The target is a DUF1330 domain-containing protein from an unclassified Marinomonas.

Target sequence: MEIPLPVFLLIEAVPDPEQTEALNRYLAKVPTVFQTYGAVTVASYDIASQLRSAKMNNSAQVQGEPVSRGIAVISFPDRESILALFNAPAYQALVPDRDLAFKQVAFYIGSEPL

Starting nanobody, numbered sequentially along the chain: EVQLVESGGGLVQTGGSLRLSCTASGSILSLDSIGWYRQVPGTQYELVAGIVFQVFKVYEDSVKGRFTISRDNAKNTLYLQMNSLKPEDTGMYYCAGFSLRDKSDSWGQGTQVTVSS

Folding the sequences together gives this model.
């Protein structure tokens, strides 16, 4: 019997510090919604600096630029579970708070490693 | 099953500082979300500060700029540094976390914080 490999959702987000209430409402509820679809957090990164390709091309010495953003890597049983999560009424109800809560947010679905 | 034990509460005067600690019996990273909640008798629990998906920090508006949440993964310990304390910060403070894998909450027994005038 072959065990299916998980699929990963990468969340990259910059919270808006002026939107504390929306952020709290969203982050208080979103883990429970994710749970329904088999989510498990497998890695997380508090990003302190960034290297930009444009700066690398124009610099004699590469240096990192300060940033403030978070990255979470969440495993799911399959791609269909991720899509079902984002289409679910329970998640869609959280979208207004998400859109207020973050200056930037991006979701990426990774393929399995080759 | 992860157990959480709080410490660091006490009596402090207005303007003072306290540092709360919450030690997990296992890996604190087994909790996808973990945070500090407080309760004044006769009220609902209020989230004070938390870390969601192990990385996204949240703060209740009234503590922003005064309280700092942090986590030491090697010691399996969550901290709340509380500065510029006010009488309205008085309450029982709980460490609580949620495991997506186990579909379960874990709560400590609480530590009392009392801020006098």

All structures and binding effects described here are computational predictions that would need testing in the laboratory.

## Mutant 1: V55S

V55S, in the nanobody's CDR2, was predicted to impair binding severely. The original valine lay against the target's strand residues S44, Y45 and D46, whereas the serine mutant could not be placed reliably on the target. Serine is smaller and polar, so it probably failed to cover this patch as valine did. The starting sequence remained the working design.

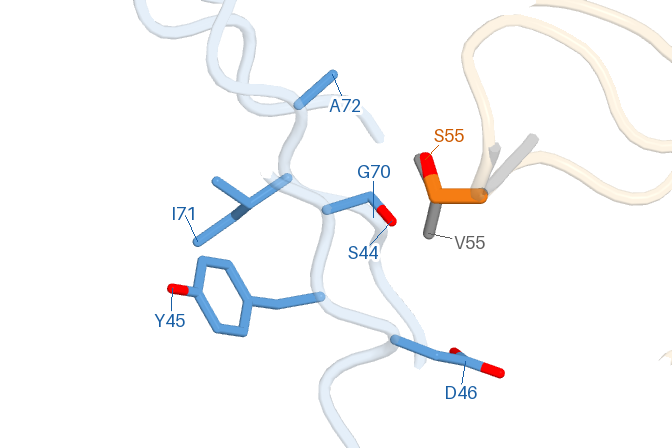
V55S overlaid on the earlier design's pose near target S44, Y45 and D46, with the old side chain gray, the new one orange and target residues blue. Each close-up shows one of several predicted models, with close polar atoms joined by dashes; only those that persist from model to model count as bonds in the text.

## Mutant 2: L100I

With L100I in CDR3, predicted affinity was far lower. Leucine had nestled among target P31, Q35, A39 and V40, where a helix, a loop and a strand come together, but isoleucine gave no trustworthy model of the complex. The two are equally large and similarly hydrophobic, which suggests a problem of shape, since isoleucine branches right beside the backbone. Leucine was retained.

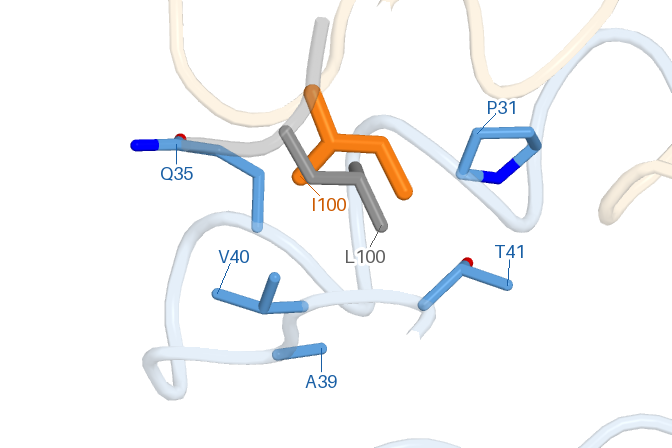
L100I with target P31, Q35, A39, V40 and T41.

## Mutant 3: F98L

The CDR3 change F98L was computed to be favorable. Phenylalanine had rested against the target's Q35, while leucine only grazed P31, T32 and Q35, and the nanobody's L100 lost its contact with target V40. These contacts do not explain the gain, although a less bulky side chain may have sat more comfortably beside the helix. This mutant became the working design.

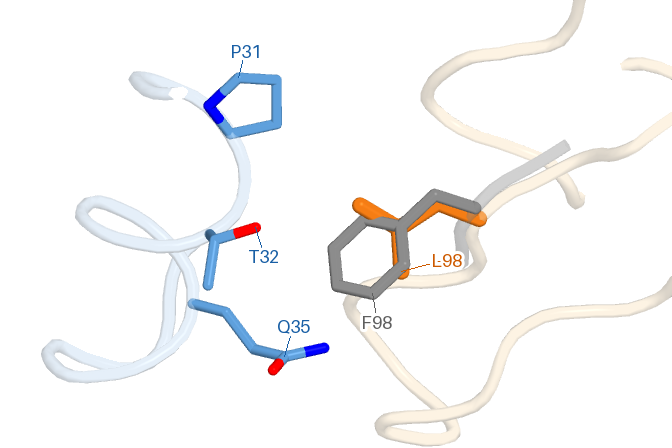
F98L beside target P31, T32 and Q35.

## Mutant 4: V52K

Computed binding went down sharply with V52K in CDR2. Valine had sat against L27 and P31 on a nonpolar face of the target helix, and no dependable pose emerged with lysine. A long, charged side chain would probably be both crowded and cut off from water there. The change was discarded.

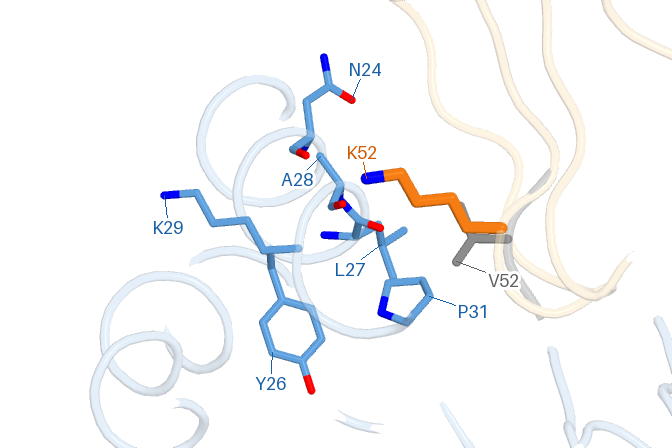
V52K overlaid on the earlier design's pose, near target L27, A28 and P31.

## Mutant 5: Q54G

Q54G, also in CDR2, left predicted affinity essentially unchanged. Glutamine's contact with target T41 gave way to a hydrogen bond from the glycine backbone to target S44. The nanobody's F56 also gained contact with target L27, and its V58 with target N24. These gains may have offset the missing side chain, but with no net benefit the working design kept Q54.

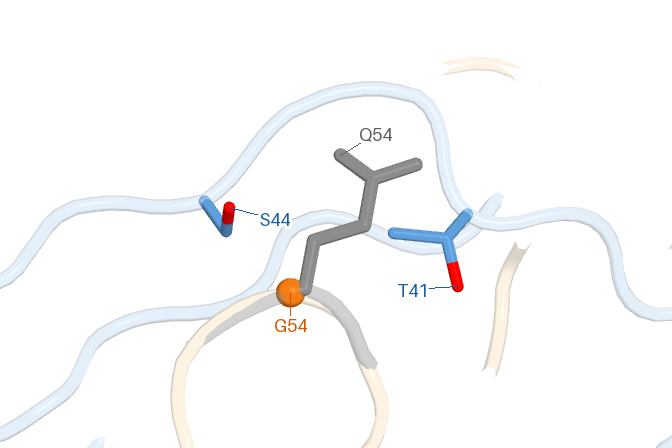
Q54G with target T41 and S44.

## Mutant 6: L98V

L98V in CDR3 was predicted to diminish binding. Leucine had brushed target P31, T32 and Q35, whereas the shorter valine retained only a faint contact with Q35. As leucine had also outperformed phenylalanine, the position seemed to suit an intermediate size, though such light contacts make that inference tentative. L98 stayed.

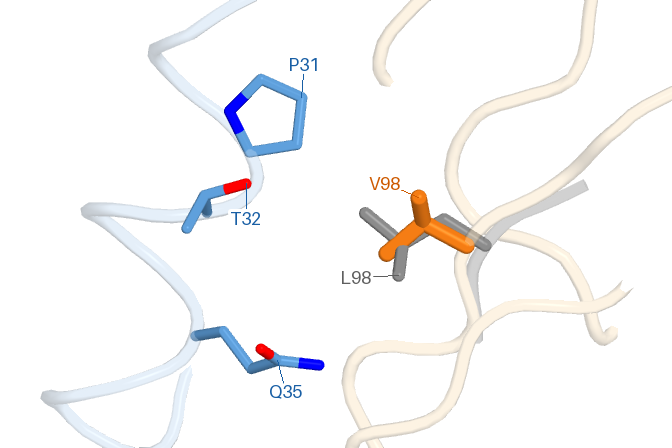
L98V next to target P31, T32 and Q35.

## Mutant 7: D32E/F56L

Combining D32E in CDR1 with F56L in CDR2 was computed to be highly unfavorable. The aspartate had packed against target T41 and hydrogen-bonded to it, including to its backbone, while the phenylalanine covered target I11, A13 and G70. The mutant had no reliable binding pose. Glutamate may have overshot the hydrogen-bonding position, or leucine may have underfilled the nonpolar patch, but the pair could not separate these possibilities. Neither change was kept.

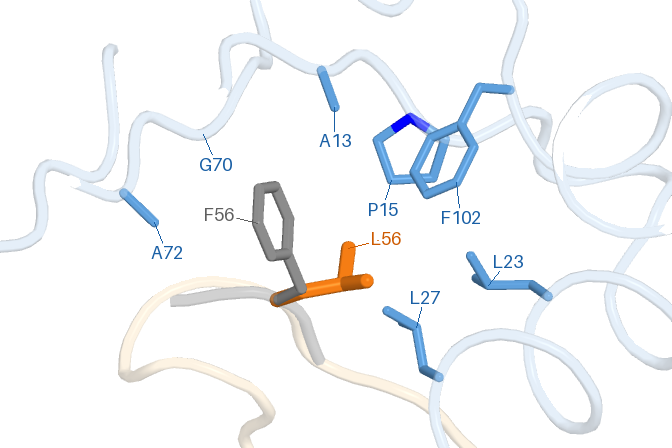
F56L overlaid on the earlier design's pose, near target A13, L27 and G70.

## Mutant 8: D32N

Predicted affinity was much lower with D32N in CDR1. In place of the aspartate's hydrogen-bonded grip on target T41, there was no convincing arrangement of the complex. Asparagine is almost the same size, but it loses the charge and replaces an accepting oxygen with a donating amide group. The site therefore appeared to need a precisely placed carboxylate, and D32 was retained.

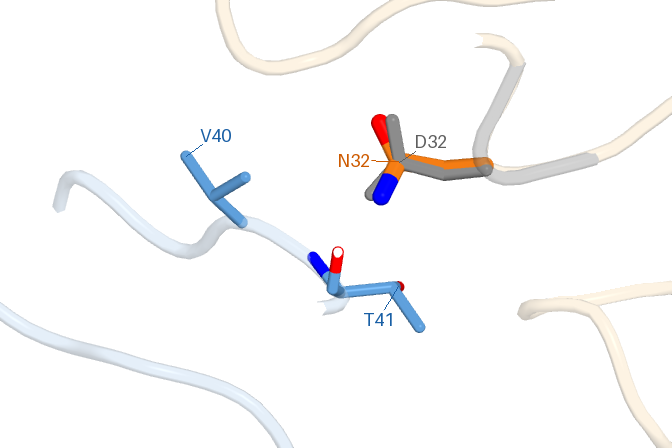
D32N overlaid on the earlier design's pose beside target V40 and T41.

## Mutant 9: L98T/L100I

The CDR3 pair L98T/L100I was predicted to impair binding greatly. L98 had lightly touched target P31, T32 and Q35, and L100 had leaned on P31, Q35 and A39; with both replaced, the pose was uncertain. L100I had already been very damaging alone in the starting design, so it could account for the result, leaving the effect of threonine unknown. Both leucines stayed.

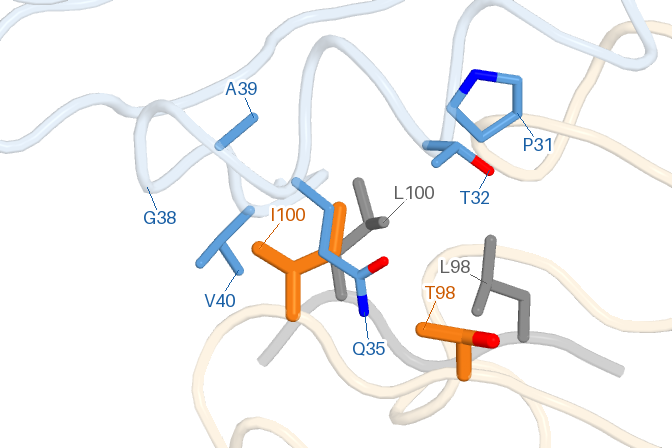
L98T/L100I with target P31, T32, Q35, A39 and V40.

## Mutant 10: Y59V/L100Y

When Y59V in CDR2 was paired with L100Y in CDR3, computed binding went down steeply. Y59 had hydrogen-bonded through its backbone to target N24, and L100 had contacted target P31, Q35 and A39. The mutant could not be positioned with any certainty. Valine still has the backbone needed for that bond but might shift it, while tyrosine adds considerable bulk at position 100. Either could have been responsible, and the pair was dropped.

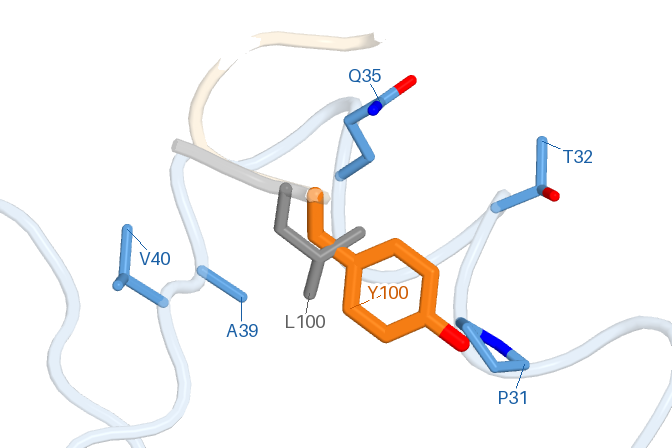
L100Y overlaid on the earlier design's pose, near target P31, Q35, A39 and V40.

## Mutant 11: V58T

V58T in CDR2 was predicted to boost binding. Valine had made nonpolar contacts with the target's helical L23 and L27. Threonine kept the L27 contact and formed hydrogen bonds with target N24, including its backbone. It resembles valine with a hydroxyl in place of a methyl, which plausibly suited this boundary between polar and nonpolar surface.

Elsewhere, the nanobody's Y59 lost its backbone bond to N24, while its L47, F56 and K64 gained contact with target A28, L27 and T20, respectively. The working design now carried V58T/F98L.

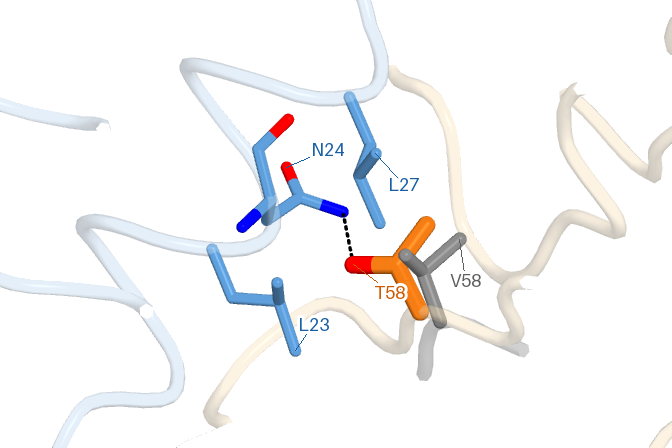
V58T with target L23, N24 and L27.

## Mutant 12: S33A

The CDR1 change S33A was computed to be unfavorable. Both serine and alanine only skimmed target P31, so the differences lay elsewhere. The nanobody's D32 no longer packed against target T41, its K64 lost a hydrogen bond to target T20, and its L100 lost a contact with target V40 that it made in the working design. The serine hydroxyl may have helped hold the surrounding loops in position, and S33 was kept.

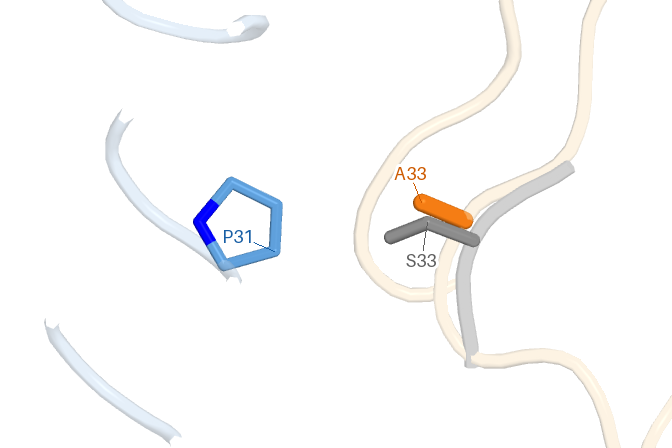
S33A beside target P31.

## Mutant 13: S99T

With S99T in CDR3, predicted affinity was lower. Serine had made only glancing contact with target Q35, whereas the threonine backbone formed a hydrogen bond to it. The new bond does not explain the decline; branching next to the backbone may have strained the loop. The working design kept serine.

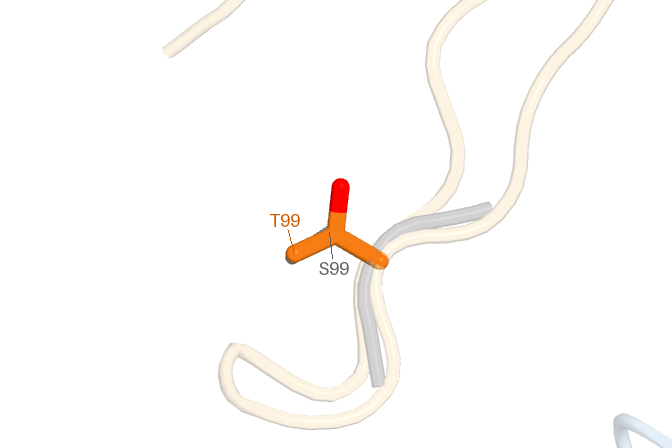
Close-up of S99T, with no target residue near enough to be drawn.

## Mutant 14: L100Y

On its own, L100Y in CDR3 was predicted to diminish binding greatly. Tyrosine kept leucine's contacts with target Q35, A39 and V40, added P31 and F34, and hydrogen-bonded to the P31 backbone. The nanobody's Y59 also regained its backbone bond to target N24.

However, the nanobody's F53 lost contact with target P31, its T58 lost the bond to the N24 backbone, and its D61 came away from target T20. The rigid ring seemed to gain local contacts at the expense of the wider fit, and it was not adopted.

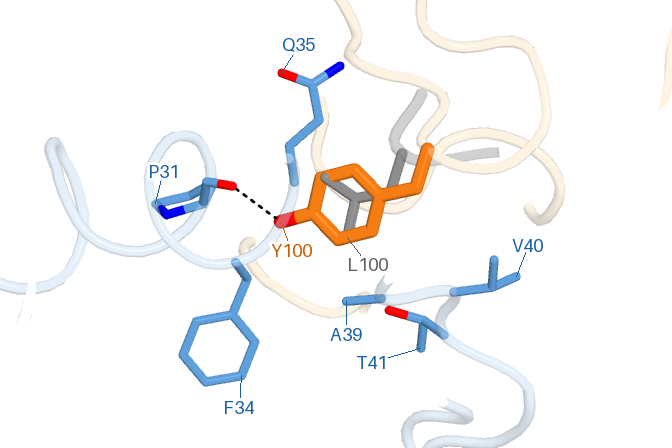
L100Y among target P31, F34, Q35, A39 and V40.

## Mutant 15: V52K

Introduced into the working design that now carried V58T/F98L, V52K in CDR2 again sent computed binding far down. Valine's packing against target L27 and P31 was replaced by an unreliable pose, as before. The repeat strengthened the inference that this nonpolar spot has no place for a long, charged side chain. V52 remained.

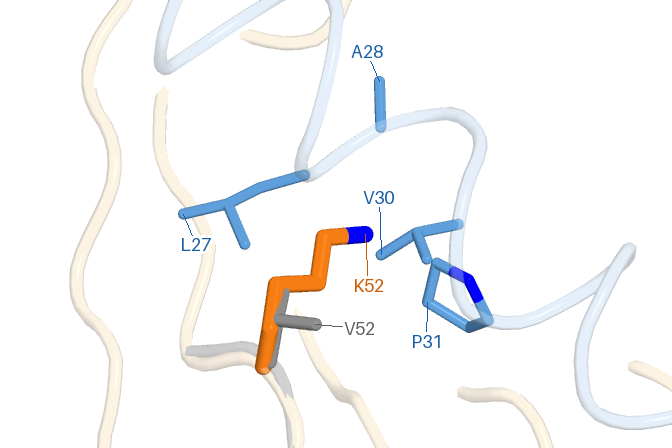
V52K overlaid on the earlier design's pose, near target L27, A28, V30 and P31.

## Mutant 16: S99N/L100M

Together, S99N/L100M in CDR3 were predicted to improve binding. Where serine had grazed target Q35, asparagine formed a backbone hydrogen bond to it. Methionine preserved leucine's contacts with target Q35, A39 and V40 and also reached P31, against which the nanobody's S33 now packed as well.

A flexible, unbranched methionine may fit this site in a way that isoleucine and tyrosine could not. The backbone bond is an incomplete explanation, since the unfavorable S99T formed it too. Neither change was tried alone, so the credit belongs to the pair, which was carried forward.

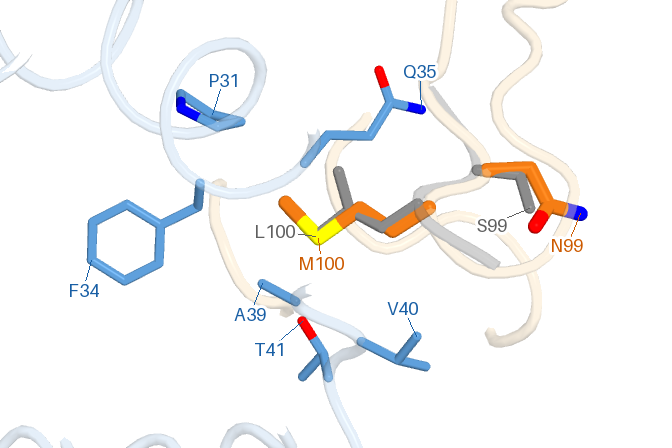
S99N/L100M with target P31, F34, Q35, A39 and V40.

## What this target wants from a binder

The best design overall carried V58T/F98L/S99N/L100M, and its predicted affinity was far higher than that of the starting nanobody, with a confidently modelled interface.

Final sequence: EVQLVESGGGLVQTGGSLRLSCTASGSILSLDSIGWYRQVPGTQYELVAGIVFQVFKTYEDSVKGRFTISRDNAKNTLYLQMNSLKPEDTGMYYCAGLNMRDKSDSWGQGTQVTVSS

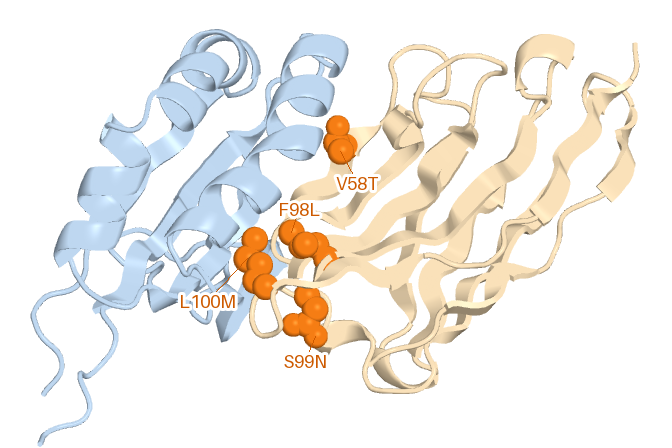
The whole final complex, with the target pale blue, the nanobody pale orange and side chains that differ from the start as orange spheres.

The predictions favored a nonpolar CDR2 core spanning the target's helical face and strands. Compact valines suited nanobody position 52, against target L27 and P31, and position 55, against S44, Y45 and D46. The nanobody's F53 covered target V30, P31, F34 and I74, and its F56 covered I11, A13, L27 and G70, although neither ring was tested by a single change.

Around that core, the models favored specific polar partners: aspartate at nanobody position 32 for target T41, threonine at 58 for target N24, and serine over alanine at 33. Position 54 tolerated glycine. In CDR3, facing the target's P31 to V40 stretch, they preferred leucine at 98 and a flexible hydrophobic residue at 100, best of all methionine paired with asparagine at 99.

The predictions argued against lysine at nanobody position 52, serine at 55, asparagine at 32 and tyrosine at 100, as well as side chains that branch beside the backbone at 98, 99 and 100. Extra hydrogen bonds alone did not ensure higher predicted affinity; the fit of the whole interface appeared to matter more.